The target is a bacterial TatD family hydrolase, possibly a single domain of it: MERVLELADEYEQLYATIGWHPTEAGTYTDEVEAYLLEKLKHPKVVALGEIGLDYHWMTAPKEVQELVFRRQIQLSKDLNLPFVVHTRDALEDTYEIIK

The starting design is an 88-residue minibinder: QFFEMLNPDGSITNYFAPVPGRPPVYPINLRDDDDDDDGASASIVLPPPSSRRSRRRARRALRRVRASLSDGQPIARAQVDALLRRLQ

Backbone model:
């Protein structure tokens, strides 16, 4: 993360996104969310991302991944931010959740 | 849904702008391999350049990012290469 913010600060044309990747959905807690909300205040952070679903690695169950994905979509709406989606082997479920 | 990239590992990266009035951006996934406390994801994004000068500046920045990538970042490398091709 720190390297991404450094690049965004160094280059006028570059910006950053910050989010909780679906391969790590099982570690999403209220503390994680508070951390994300703080980092999303950075002026070069312009979107929540990458968020989404990864059914290839399945490091967390589909239900957990979907819950975290829906939660982060709600955060983007509350903060009036766009989001960037990662999907792997989960395209249909991804579109169903985004609609 | 303004941007879609098929990555070498079979994953897809999309940009969605649920907020009206925000321009699309192009993501580059620079995961921090030295993330010792959590699974936070962070990416560099690039708004589409609006002029020939901003296009040259964007290409220069992308080349610097590409030069800084490790062998363990093939998704980021593919995304940077795709963006450079778009900005030719």
């Amino acid at each position: 993360m720190e390297r991404v913010l450094e690049l965004a600060d160094e280059y006028e044309q570059l910006y950053a996104t910050i989010g909780w990747h679906p391969t790590e959905a099982g570690t999403y807690t209220d503390e994680v969310e508070a951390y994300l909300l703080e980092k999303l205040k950075h002026p070069k952070v312009v979107a929540l991302g990458e968020i989404g679903l990864d059914y290839h690695w399945m490091t967390a169950p589909k239900e957990v991944q979907e819950l975290v994905f829906r939660r982060q979509i709600q955060l983007s709406k509350d903060l009036n931010l766009p989001f960037v989606v990662h999907t792997r082997d989960a395209l249909e479920d991804t579109y169903e959740i985004i609609k | 849904q303004f941007f879609e990239m098929l990555n070498p590992d079979g994953s897809i990266t999309n940009y969605f702008a649920p907020v009206p009035g925000r321009p699309p951006v192009y993501p580059i996934n620079l995961r921090d391999d030295d993330d010792d406390d959590d699974g936070a994801s962070a990416s560099i994004v690039l708004p589409p350049p609006s002029s020939r000068r901003s296009r040259r500046r964007a290409r220069r920045a992308l080349r610097r990012v590409r030069a800084s990538l490790s062998d363990g970042q093939p998704i980021a490398r593919a995304q940077v290469d795709a963006l450079l091709r778009r900005l030719q």

The binder pairs strands with the target along target Tyr15 to Gly19 and Phe83 to Thr87, and rests a helix against target Leu7, Tyr11 and Leu14. Every structure and binding effect described here is a computational prediction, not a measurement.

## Round 1: positions 1, 19 and 22

After p.Gln1Asn, p.Val19Ile and p.Arg22Asn, predicted affinity roughly matches that of the starting design, which is retained. Binder Ile19 keeps target Asn80 but loses Leu81, the shorter Asn22 only grazes target Pro82, and Asn1 has no lasting partner. New polar contacts, including a salt bridge from binder Arg31 to target Glu24, may compensate.

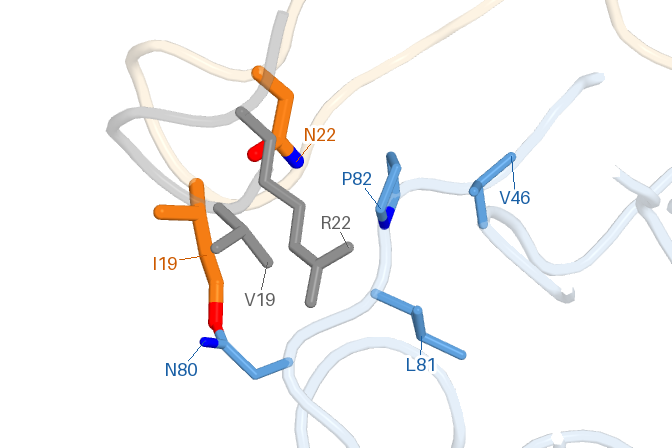
Replacements p.Val19Ile and p.Arg22Asn, old side chains gray and new ones orange, with target Asn80, Leu81 and Pro82 in blue. In every panel, a dashed line is a polar contact in that particular model; the discussion ignores those that don't recur across predictions.

## Round 2: positions 39 and 58

The computed binding call for p.Gly39Phe with p.Ala58Gln is a loss, so both are dropped. Glancing contacts become closer ones: binder Phe39 lies against target Trp20, and Gln58 against target Gln13. However, binder Pro27 leaves target Val84 and binder Leu46 leaves Gln13, so the added bulk may simply displace existing packing.

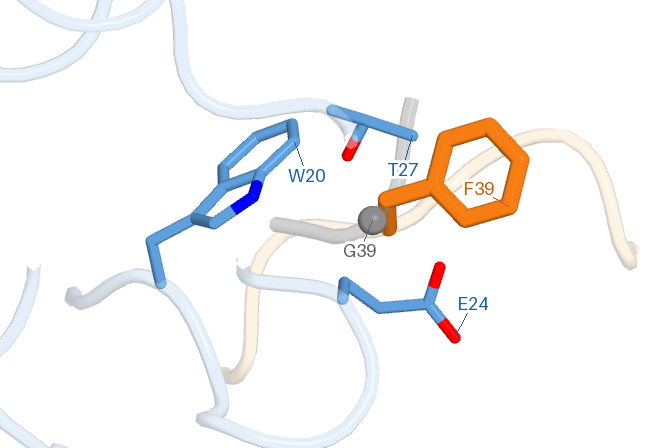
Replacement p.Gly39Phe with target Trp20, Glu24 and Thr27.

## Round 3: positions 40, 43 and 46

In the modelled complex, the p.Ala40Ile, p.Ser43Asp and p.Leu46Val variant binds more favorably and becomes the best design so far. Where binder Ala40 meets only target Trp20, isoleucine also reaches Met1 and Tyr35, a plausible hydrophobic gain. Binder Asp43 keeps its hydrogen bonds to target Thr17 but approaches the like-charged target Glu50, while Val46 draws back from target Gln13. No replacement can be credited alone.

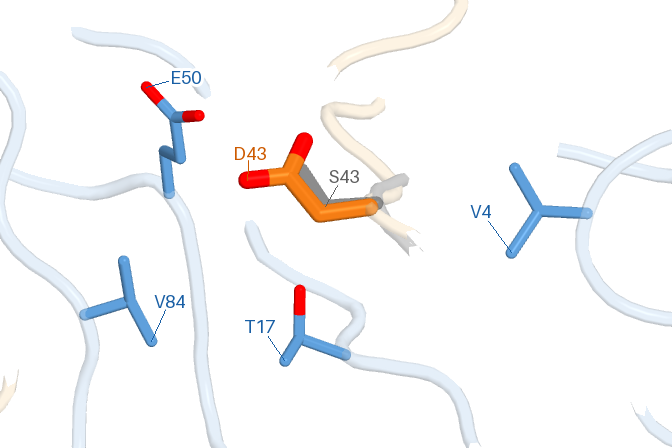
Replacement p.Ser43Asp with target Thr17 and Glu50.

## Round 4: positions 14 and 40

Under p.Asn14Ala and p.Ile40Ala, predicted affinity falls sharply, and the pair is discarded. Beforehand, binder Asn14 pairs with the backbone of target Val85, and Ile40 covers the patch around target Trp20. The variant cannot be placed reliably, so lost side-chain packing is only a guess at the cause.

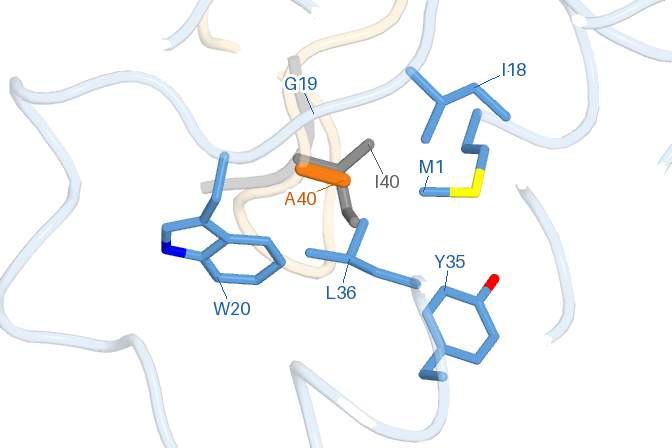
Replacement p.Ile40Ala with target Met1, Trp20 and Tyr35.

## Round 5: positions 9, 57 and 68

After p.Asp9Glu, p.Arg57Asn and p.Ser68Val, expected affinity is about level with the best design so far, which stays. Binder Glu9 still touches target Arg88 but forms no salt bridge. Asn57 gives up the bridge to target Glu12, and Val68 the hydrogen bond to target Arg3. These links may contribute little, or new packing, such as binder Val65 against target Leu14, may offset them.

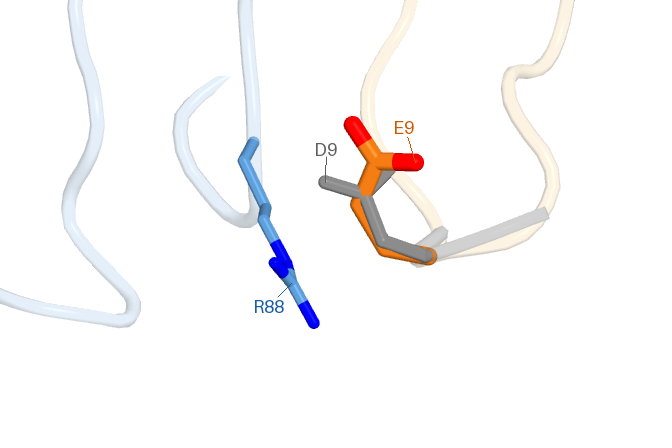
Replacement p.Asp9Glu with target Arg88.

## Round 6: positions 12 and 14

The prediction for p.Ile12Arg with p.Asn14Ile is a gain in binding, and both are carried forward. Their backbone pairing survives. Binder Ile14 adds packing against target Val85, Thr87 and Tyr95, as suits a nonpolar, strand-favoring residue, while the long Arg12 lies along target Thr87 as well as Leu91. Binder Phe2 and Glu4 also engage target Tyr95, so the benefit may be shared.

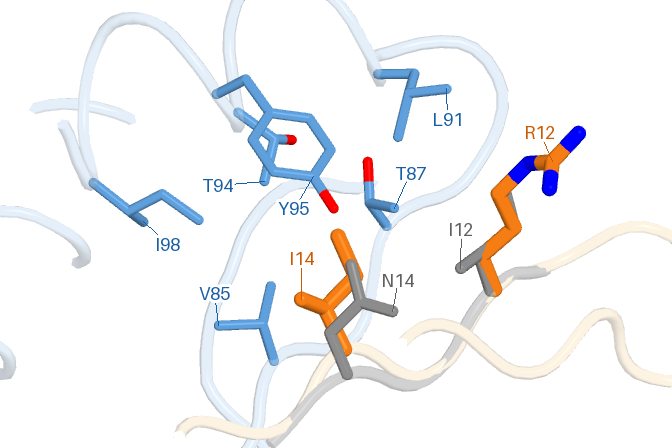
Replacements p.Asn14Ile and p.Ile12Arg with target Val85, Thr87, Leu91 and Tyr95.

## Round 7: positions 41 and 43

Modelled with the target, the p.Ser41Ala and p.Asp43His variant binds less favorably and is set aside. Strand pairing persists, but without serine's hydroxyl, binder Ala41 loses a hydrogen bond to the backbone of target Glu50. His43 loses the additional bond to target Thr17, and binder Asn29 releases Glu50. Relieving charge repulsion apparently does not repay these losses.

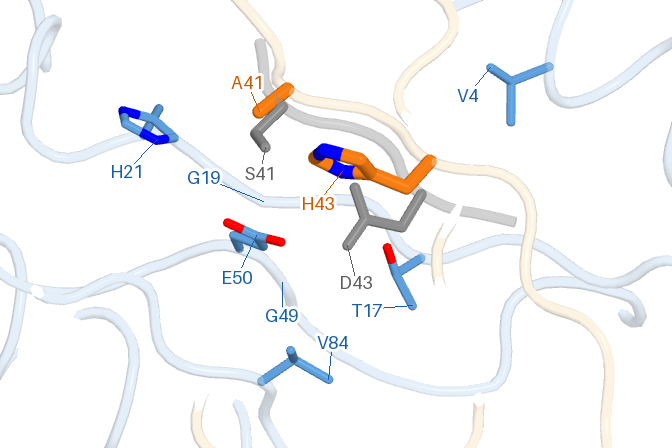
Replacements p.Asp43His and p.Ser41Ala with target Thr17, Gly19, His21 and Glu50.

## Round 8: positions 38 and 79

Under p.Asp38Gly and p.Gln79Arg, computed affinity goes down, and neither is kept. Binder position 38 only skims the target either way, while Arg79 gains a salt bridge to target Glu50 where glutamine has no stable contact. These contacts do not explain the loss, though glycine might loosen the loop.

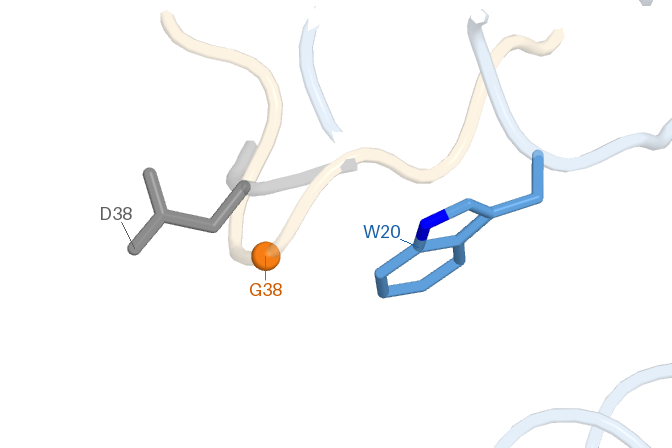
Replacement p.Asp38Gly with target Trp20.

## Round 9: positions 9 and 11

After p.Asp9Glu and p.Ser11His, the binder shows a large predicted loss in affinity, and both are rejected. Binder His11 touches target Arg88 as serine does, but Glu9 loses its salt bridge, hydrogen bond and packing there, and the binder shifts. Since Glu9 is tolerated in round 5, the bulkier histidine or the combination may be responsible.

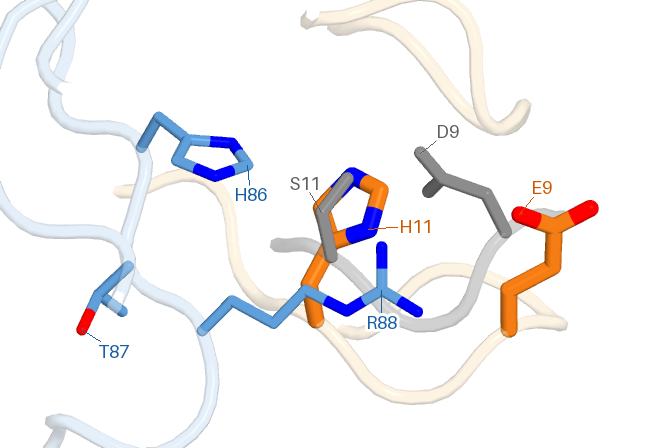
Replacements p.Ser11His and p.Asp9Glu with target His86, Thr87 and Arg88.

## Round 10: positions 2 and 46

The computed call for p.Phe2Leu with p.Val46Leu is weaker binding, so the best design so far stands. Binder Leu2 loses the phenyl ring's contact with target Tyr95 and merely brushes Ile98. Leu46 regains target Gln13, which seemingly cannot make up for the aromatic packing and other lost contacts.

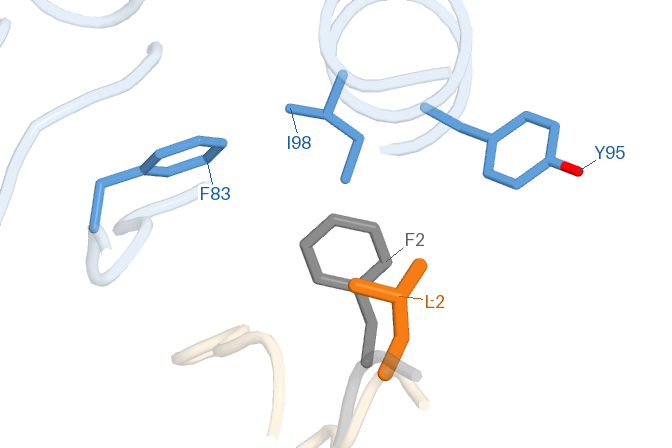
Replacement p.Phe2Leu with target Phe83, Tyr95 and Ile98.

## Round 11: positions 11 and 43

In the modelled complex, the p.Ser11Arg and p.Asp43Glu variant binds less favorably and is dropped. Binder Arg11 leaves target Arg88, perhaps through charge repulsion, and binder Asp9 loses its polar bonds there. The longer Glu43 remains near the charge of target Glu50 while losing both that packing and the additional bond to target Thr17.

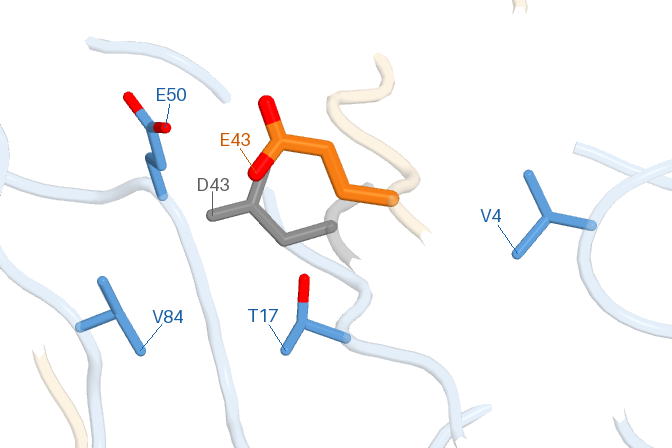
Replacement p.Asp43Glu with target Thr17 and Glu50.

## Round 12: positions 54, 70 and 79

Under p.Ser54Asp, p.Ser70Pro and p.Gln79Arg, predicted affinity declines, and none is kept. Binder positions 54 and 70 make little or no contact before or after. Arg79 again bridges to target Glu50, while binder Asn29 and Asp43 lose their hydrogen bond and packing there. Both Arg79 variants fare worse, though neither tests it alone.

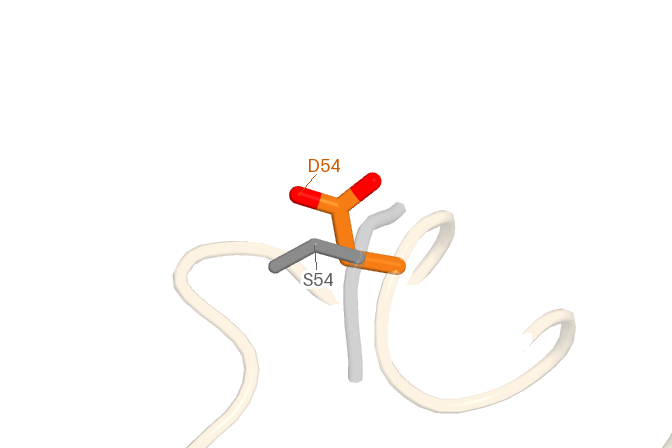
Replacement p.Ser54Asp, with no target residue near enough to draw.

## Round 13: positions 43 and 61

After p.Asp43Lys and p.Ala61Trp, expected affinity is far below the best design so far, which stays. Despite its opposite charge, binder Lys43 forms no salt bridge with target Glu50, and it loses the additional bond to target Thr17. On the binder's helix, Trp61 trades target Tyr11 for Gln13, suggesting that it cannot fit where alanine sits.

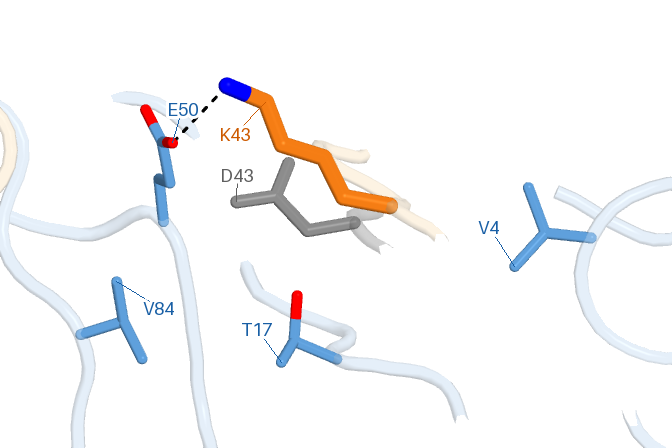
Replacement p.Asp43Lys with target Thr17 and Glu50.

## Round 14: positions 40 and 45

The binding prediction for p.Ile40Pro with p.Val45Ala is a gain, and both are adopted. Binder Pro40 keeps target Met1, Trp20 and Tyr35, and its ring may stiffen the loop. Ala45 loses target Thr17 but keeps Tyr15 and Ala16. Binder Val19 and Arg22 gain contacts with target Asn80, which may also help.

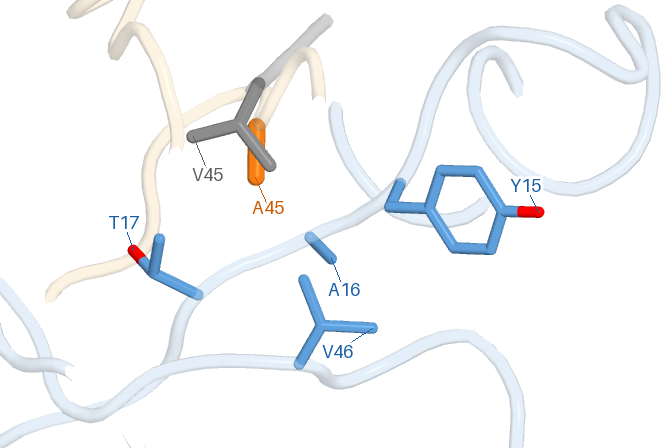
Replacement p.Val45Ala with target Tyr15, Ala16 and Thr17.

## Round 15: positions 13, 19 and 44

Modelled with the target, the p.Thr13Val, p.Val19Leu and p.Ile44Leu variant binds far less favorably and is discarded. Beforehand, binder Thr13 is marginal, Val19 meets target Asn80, and Ile44 nestles among target Val4, Leu7 and Leu14. No dependable arrangement emerges afterwards. Altered branching at position 44 could spoil that fit, but this is an inference.

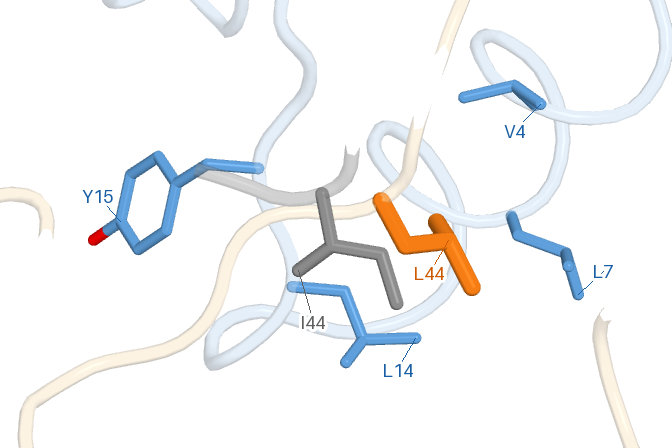
Replacement p.Ile44Leu with target Val4, Leu7 and Leu14.

## Round 16: positions 44 and 46

Under p.Ile44Thr and p.Val46Lys, predicted affinity drops steeply, and both are rejected. Again the binder's placement is uncertain. Binder Val46 only skims target Gln13 and Leu14, so suspicion falls on the smaller, polar threonine at the hydrophobic site of Ile44, although lysine's charge may contribute.

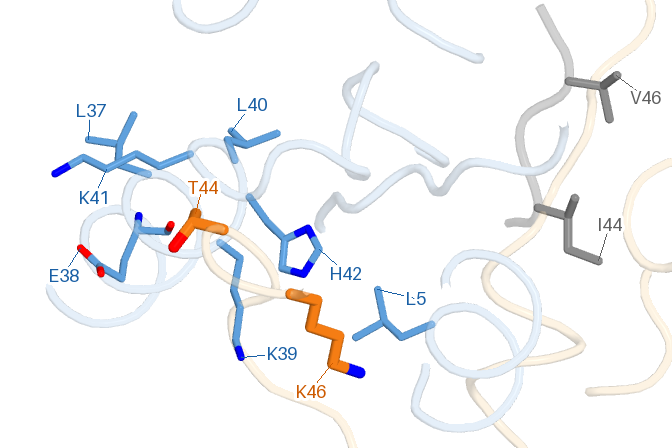
Replacements p.Ile44Thr and p.Val46Lys laid onto the earlier design's pose, with target Leu5 and Leu37 to His42.

## The resulting design

The overall best comes from round 14 and is predicted to bind far better than the start. It carries p.Ile12Arg, p.Asn14Ile, p.Ala40Pro, p.Ser43Asp, p.Val45Ala and p.Leu46Val.

Its sequence is: QFFEMLNPDGSRTIYFAPVPGRPPVYPINLRDDDDDDDGPSADIAVPPPSSRRSRRRARRALRRVRASLSDGQPIARAQVDALLRRLQ

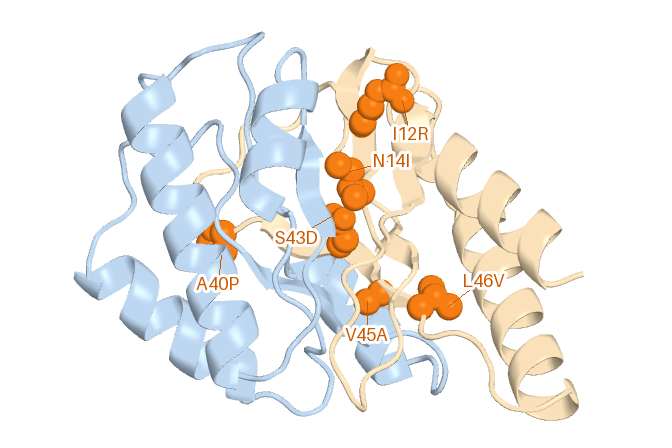
The final complex, target pale blue and binder pale orange, with side chains that differ from the start as orange spheres.

## What this target wants

The predictions favor backbone pairing through binder positions 12, 14, 41, 43 and 45, supported by nonpolar packing: Ile14 and aromatic Phe2 against target Tyr95, proline or isoleucine at 40 against target Trp20, and Ile44 among target Val4, Leu7 and Leu14. They favor short polar side chains elsewhere, with binder Asp9 and Ser11 at target Arg88, and binder Asn29, Ser41 and Asp43 around target Glu50.

They disfavor bulk at binder positions 11, 39 and 61, leucine or threonine at 44, longer side chains at 43, and added positive charge near target Glu50. Because every round combines replacements, each of these single-position preferences remains an inference.